# Designing a minibinder for a DUF6455 protein

A tyrosine, with two tryptophans nearby, marks a largely helical site on our target, a DUF6455 domain-containing protein from Paracoccaceae.

Target sequence: MTCHPPKPLGDATTHYWLVQDMARAAGVDLAAEVESGNLTTENWSNMVQRCRGCAWERDGGCSRWMAAQETDDPIDVPSLCENVETFAKLRMPAAE

Starting binder, 63 residues: MKKLTKRERKKKRIKAFIKLAWKLFSEEIAEILETGESSEEQEKKFEEIIKEFKEIVKRILKL

Folding the sequences together gives this model.
């Protein structure tokens, strides 16, 4: 039948900041994670590229969800986020 | 462990953000060469990407 059509990627600027906004919601400081060695700049850029392909945000879903949050306390990243597994890993404390 | 001032820690954070932004936008610039577009269209895309990068850096400097 048909091969999959390519889907347009989201704007790099928009998703650069969406990843930062989600990190704050999750209580993750991405710059600090890079400094501590838990994250590389390449890993961070991959997070942005995954976010650009996110179907949830294609209709503004991630942005609306994030705007609806009324607390400054860290929250669990929704499974709809393409980076949910990465944020879960970064939130885990290092092995003792 | 070194004792970093608040200002020094902020500089490190800003550098990390700028390094990421540059990695992303330099890759977009390189991808322009892979299009079949005219050089005029490629130049317009380059100018747009540079404008976006400038805006990101301005916001990063305010962090």
């Amino acid at each position: 039948m048909t091969c999959h059509p390519p889907k347009p990627l989201g704007d790099a600027t928009t998703h650069y900041w969406l990843v930062q906004d989600m990190a704050r919601a999750a209580g993750v400081d991405l710059a600090a994670e890079v400094e501590s060695g838990n994250l590389t700049t390449e890993n961070w850029s991959n997070m942005v590229q995954r976010c650009r392909g996110c179907a949830w945000e294609r209709d503004g879903g991630c942005s609306r969800w994030m705007a609806a949050q009324e607390t400054d306390d860290p929250i669990d990243v929704p499974s709809l986020c393409e980076n949910v597994e990465t944020f879960a890993k970064l939130r885990m404390p290092a092995a003792e | 462990m070194k004792k970093l001032t608040k200002r020094e820690r902020k500089k490190k954070r800003i550098k990390a953000f700028i390094k990421l932004a540059w990695k992303l936008f330099s890759e977009e610039i390189a991808e322009i060469l892979e299009t079949g577009e005219s050089s005029e269209e490629q130049e317009k895309k380059f100018e747009e990407i540079i404008k976006e990068f400038k805006e990101i850096v301005k916001r990063i400097l305010k962090l």

Nothing here is measured in a lab: all structures and outcomes are computed predictions. Each variant makes substitutions in the best binder so far, called the parent sequence.

## 1. A16→W and A21→M

In the binder's first helix, A16 grazes target A31 and W44, and A21 rests against target Y16. Would dropping this variant mean missing a better predicted binder?

Result: No, predicted binding declines sharply. The binder cannot be placed with confidence, perhaps because one or both positions lack room for a large side chain.

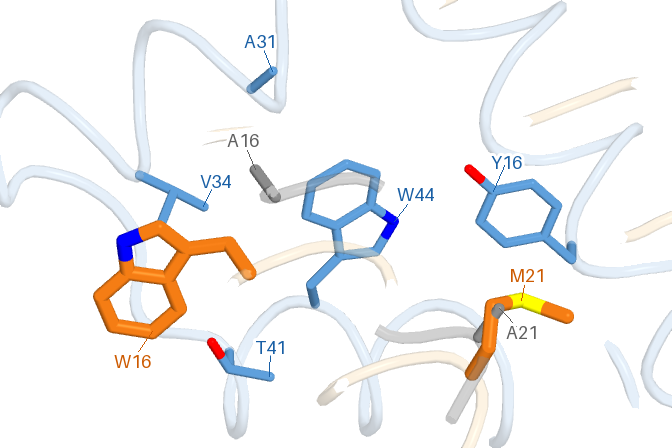
A16→W and A21→M near target Y16, A31 and W44, with old side chains gray, new ones orange and target residues blue. Here and below, any dashes link polar atoms that lie close in one sampled model; only those that persist from model to model count as bonds in the text.

## 2. K12→R and E28→R

Binder K12 brushes target E35, and binder E28 forms a salt bridge with target R52. Does this variant outperform the parent sequence?

Result: Yes, it is predicted to bind better, and both substitutions carry forward. R12 forms a salt bridge with target E35, while R28 lies against target A12. These gains may outweigh placing R28 beside the like-charged target R52.

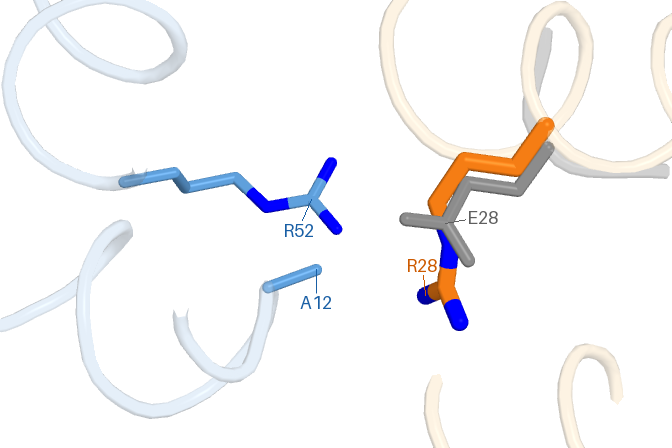
E28→R with target A12 and R52.

## 3. A16→I and L63→Q

Binder A16 sits against target A31, while the terminal L63 has no lasting contact. Is this variant at least as good as the parent sequence?

Result: No, its predicted binding falls short. I16 touches target A31, V34 and E35, but binder F17 and K19 lose packing, suggesting that the added bulk shifts the helix.

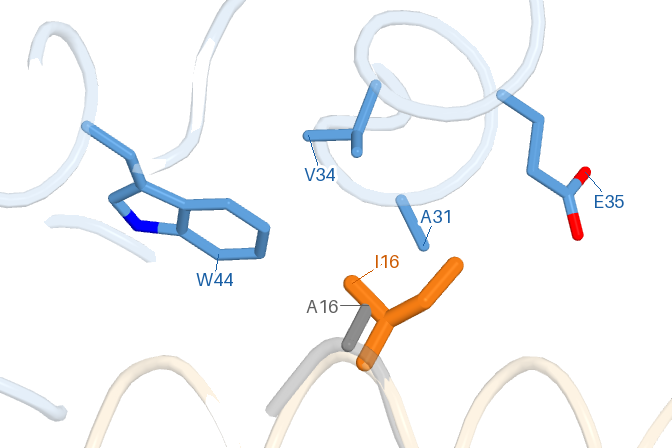
A16→I with target A31, V34, E35 and W44.

## 4. F17→Q and L20→V

Midway along the first helix, F17 touches target Y16, W17, Q20, A31 and W44. L20 touches target Y16, T41, W44 and S45. Can we order this variant without expecting to lose binding?

Result: Yes, binding is predicted to improve, and this becomes the parent sequence. Q17 keeps a backbone hydrogen bond to target Y16 and packing with W44, and adds a hydrogen bond to target Q20. V20 retains leucine's partners. Pairing two amides may help, though neither substitution is tested alone.

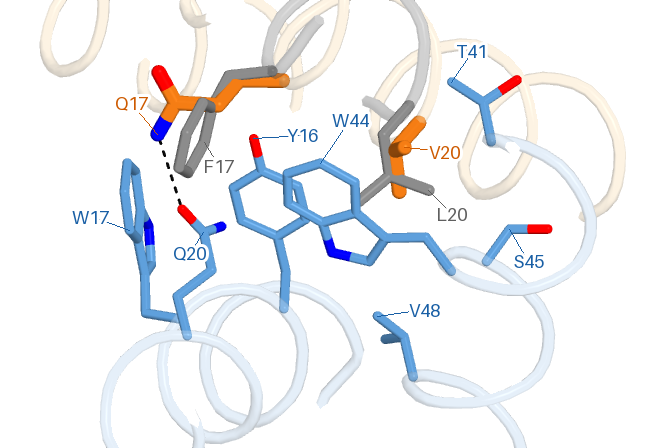
F17→Q and L20→V with target Y16, Q20, T41 and W44.

## 5. Q17→N and L24→M

Binder Q17 bonds to target Y16 and Q20, and binder L24 covers target S45, V48 and Q49. Would skipping this variant cost us a better predicted binder?

Result: No, modelled binding is far weaker. N17 keeps its hydrogen-bond partners, but M24 leaves target S45 and Q49 for Y16, and binder R13 loses its salt bridge to target D29. The shorter amide or the flexible methionine may reseat the helix.

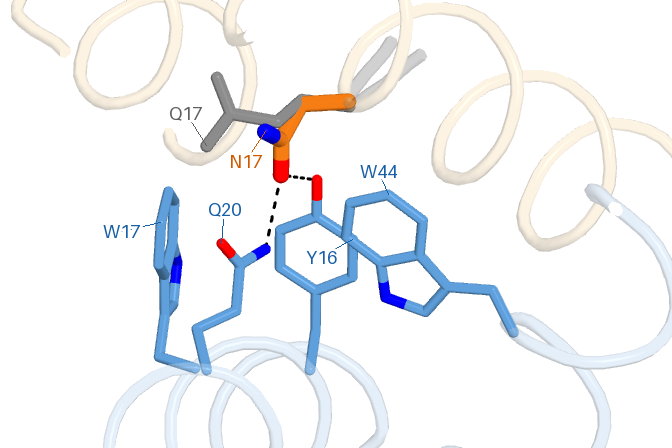
Q17→N with target Y16, Q20 and W44.

## 6. R13→E and A21→I

Binder R13 pairs with target D29 and touches target A31; binder A21 meets target Y16. Does this variant beat the parent sequence?

Result: No, it is predicted to underperform badly. E13 loses the salt bridge, and although I21 still meets target Y16, binder Q17 loses its backbone bond there. Charge repulsion and crowding are both plausible causes.

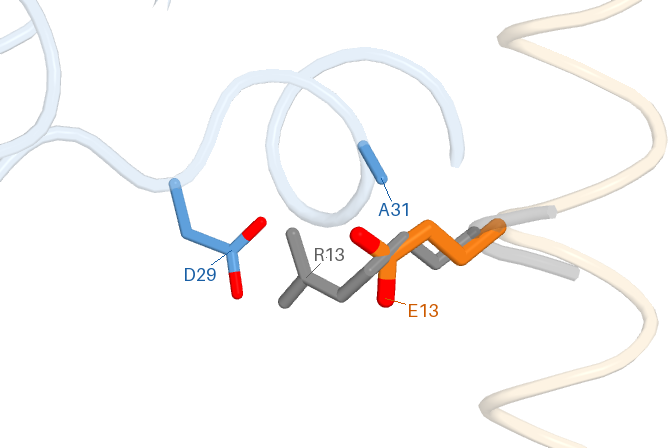
R13→E with target D29 and A31.

## 7. L24→V and R59→I

Binder L24 spans target S45, V48 and Q49, while R59, in the binder's second helix, lies against target W17. Does this variant clear the bar set by the parent sequence?

Result: No, predicted binding is weaker. V24 no longer reaches target Q49, I59 still touches target W17, and binder R13 loses its salt bridge. The shorter side chains may cover the surface less well.

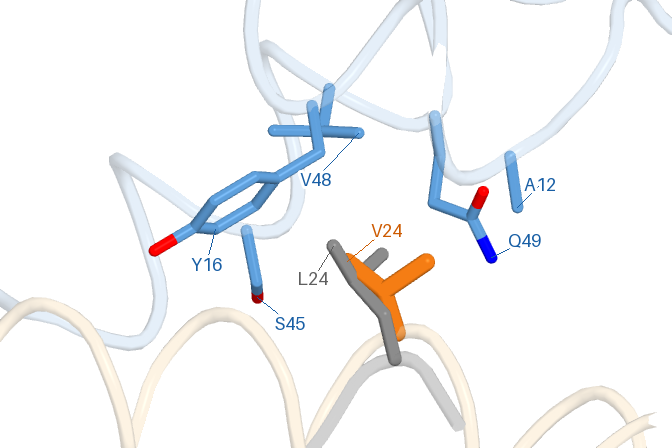
L24→V with target S45, V48 and Q49.

## 8. Q17→L and F25→H

Binder Q17 hydrogen-bonds to target Q20, and binder F25 leans on target A12. Can we make these substitutions and expect binding to hold?

Result: No, binding is expected to drop. Leucine's side chain cannot bond to target Q20, and H25 only skims target A12. Either loss could be responsible.

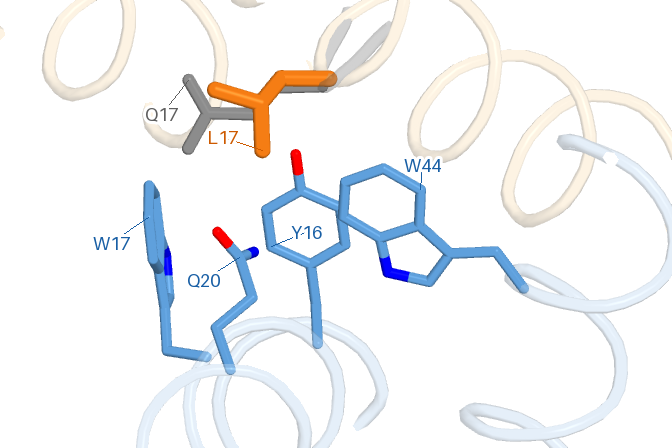
Q17→L with target Y16, Q20 and W44.

## 9. K23→I and L63→Q

First-helix K23 touches target E42 and S45, while binder L63 has no steady partner. If we leave this variant out, do we miss a better predicted binder?

Result: Yes, predicted binding improves, and both substitutions join the parent sequence. I23 adds contact with target T41, whose methyl group may suit a branched hydrocarbon. Q63 still has no steady partner, making I23 the likelier, though unproven, contributor. The gain comes despite binder R13 losing its salt bridge.

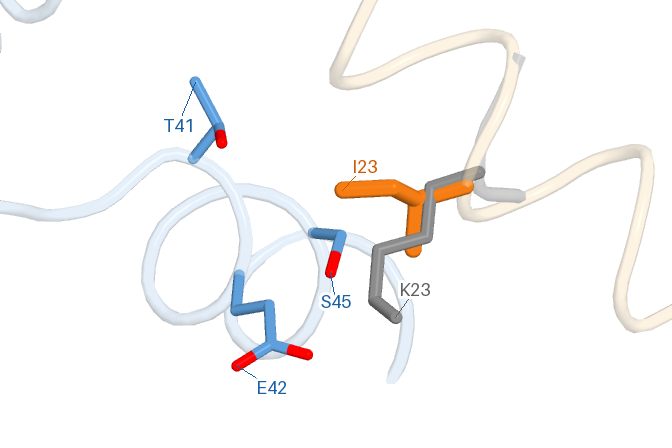
K23→I with target T41, E42 and S45.

## 10. L4→G and V20→S

Binder L4, in a loop, grazes target E35, and binder V20 nestles among target Y16, T41, W44 and S45. Does this variant outdo the parent sequence?

Result: No, it underperforms in the prediction. G4 has no lasting contact, and S20 keeps only target T41 and W44. Serine is probably too small and polar for this partly aromatic patch.

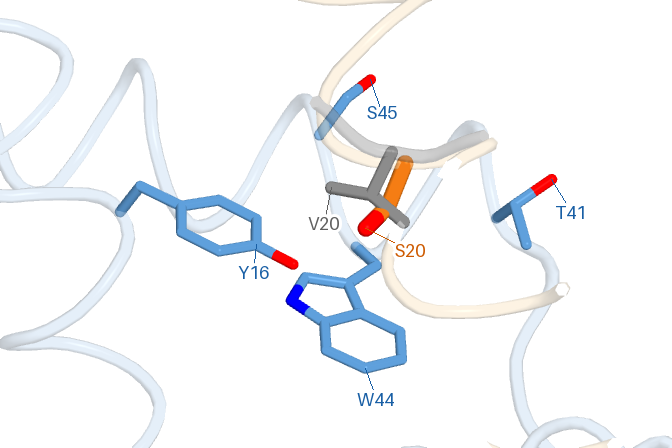
V20→S with target Y16, T41, W44 and S45.

## 11. I23→E and L24→Y

Binder I23 contacts target T41, E42 and S45, and binder L24 contacts target S45, V48 and Q49. We need to at least match the parent sequence, so does this variant qualify?

Result: Yes, predicted binding is about equal, though the parent sequence stays. E23 hydrogen-bonds to target T41 and the E42 backbone, and Y24 to target Q49 and R52. Packing lost at binder V20 and R28 may offset these bonds.

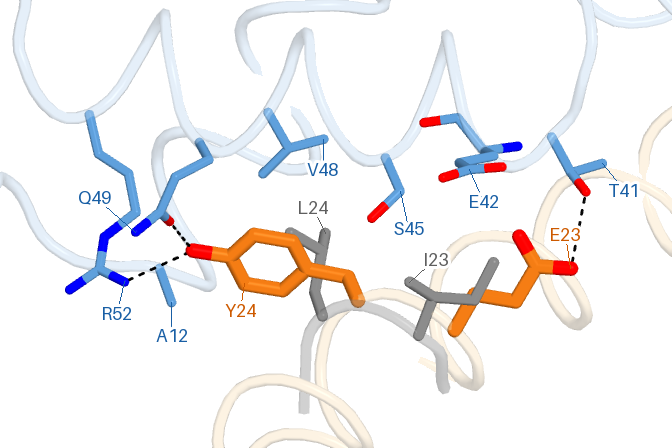
I23→E and L24→Y with target T41, E42, Q49 and R52.

## 12. Q17→I and I56→H

Binder Q17 engages target Y16, Q20 and W44, while second-helix I56 rests on target T13 and Y16. Can we order this pair with no expected loss of binding?

Result: No, predicted binding drops steeply, and no reliable arrangement of the complex emerges. Without contacts to inspect, the cause remains open.

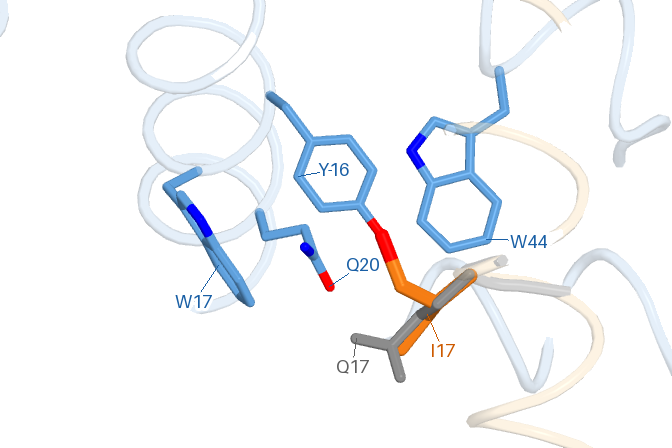
Q17→I with target Y16, Q20 and W44.

## 13. E52→L and R59→L

In the second helix, E52 sits near the like-charged target D11, and R59 touches target W17. Would discarding this variant forfeit a predicted gain?

Result: No, computed binding is much poorer. L52 hardly reaches target T13, L59 stays on target W17, and binder F25 and R28 both leave target A12. Relieving the repulsion apparently does not make up for the other changes.

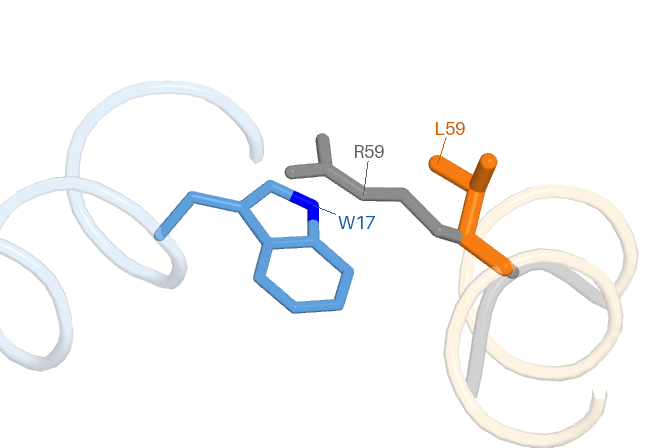
R59→L with target W17.

## 14. Q17→M and E52→I

Binder Q17 bonds to target Q20, and binder E52 neighbours target D11. Does this variant surpass the parent sequence?

Result: No, it is predicted to bind far worse. M17 gains packing with target W17 but lacks the bond to target Q20. I52 only brushes target T13, and binder F25 again leaves target A12, hinting that a hydrophobic residue at position 52 disturbs this edge.

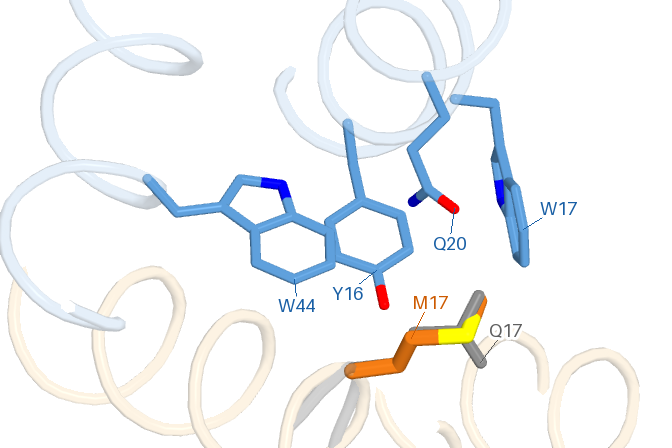
Q17→M with target Y16, W17, Q20 and W44.

## 15. A21→I and R59→V

Binder A21 lies against target Y16, and binder R59 against target W17. Does this variant measure up to the parent sequence?

Result: No, predicted binding falls far short. Both new residues keep those partners, but binder Q17 trades its backbone bond to target Y16 for another hydrogen bond there and loses target Q20. The echo of variant 6 suggests that isoleucine crowds the tyrosine.

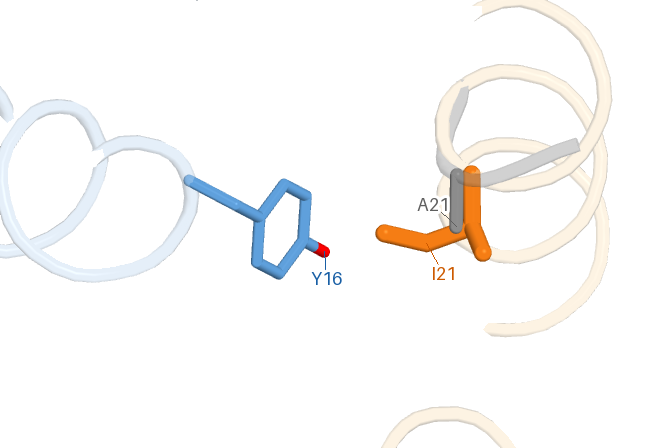
A21→I with target Y16.

## 16. Q17→H and I56→S

Binder Q17 bonds to target Y16 and Q20, and binder I56 covers target T13 and Y16. Can we order this variant and expect to preserve binding?

Result: No, a large drop is predicted. H17 bonds to target Y16 but merely touches target Q20, S56 only skims target T13 and W17, and binder A21 loses the tyrosine. Looser packing around that ring may contribute.

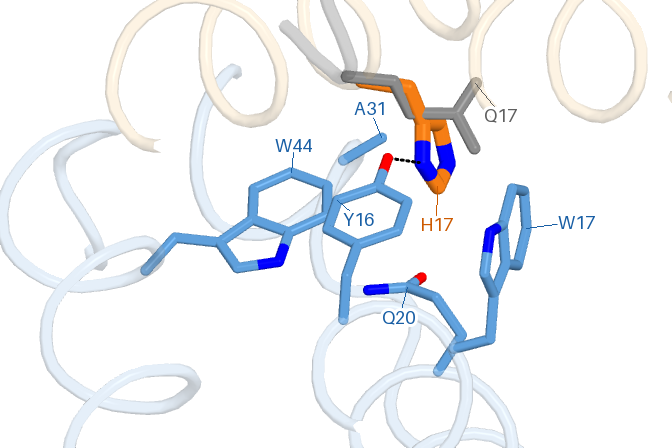
Q17→H with target Y16, Q20 and W44.

## What this target wants from a binder

The best design is variant 9, predicted to bind far better than the start. It carries K12→R, F17→Q, L20→V, K23→I, E28→R and L63→Q.

Final sequence: MKKLTKRERKKRRIKAQIKVAWILFSERIAEILETGESSEEQEKKFEEIIKEFKEIVKRILKQ

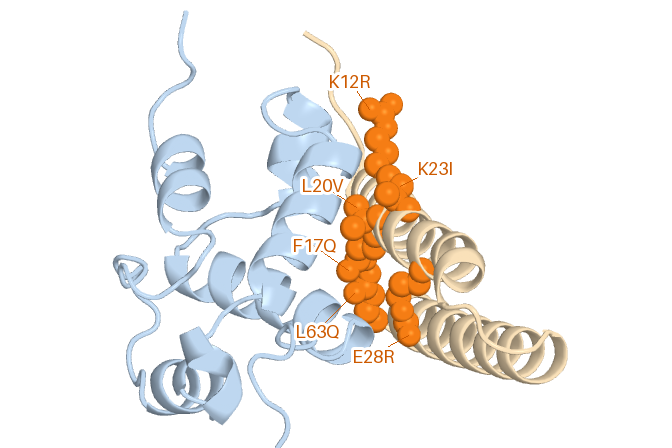
The final complex, with the target pale blue, the binder pale orange and side chains that differ from the start as orange spheres.

Because substitutions come in pairs, preferences at single positions are inferences. At the centre, the predictions favor glutamine at binder position 17, bonding to target Q20, with compact hydrophobic V20 and small A21 against target Y16. Further along, they favor binder I23 and L24 over the target helix from T41 to Q49, although a hydrogen-bonding glutamate and tyrosine do about as well.

At the edges, the predictions favor arginines at binder positions 12 and 28, beside target E35 and A12 respectively. In the second helix, they favor hydrophobic I56 on target T13 and Y16, and the long R59 on target W17.

They disfavor variants with bulk at binder positions 16 or 21, polar replacements at 20 or 56, hydrophobic replacements at 52 or 59, or any tested replacement for Q17.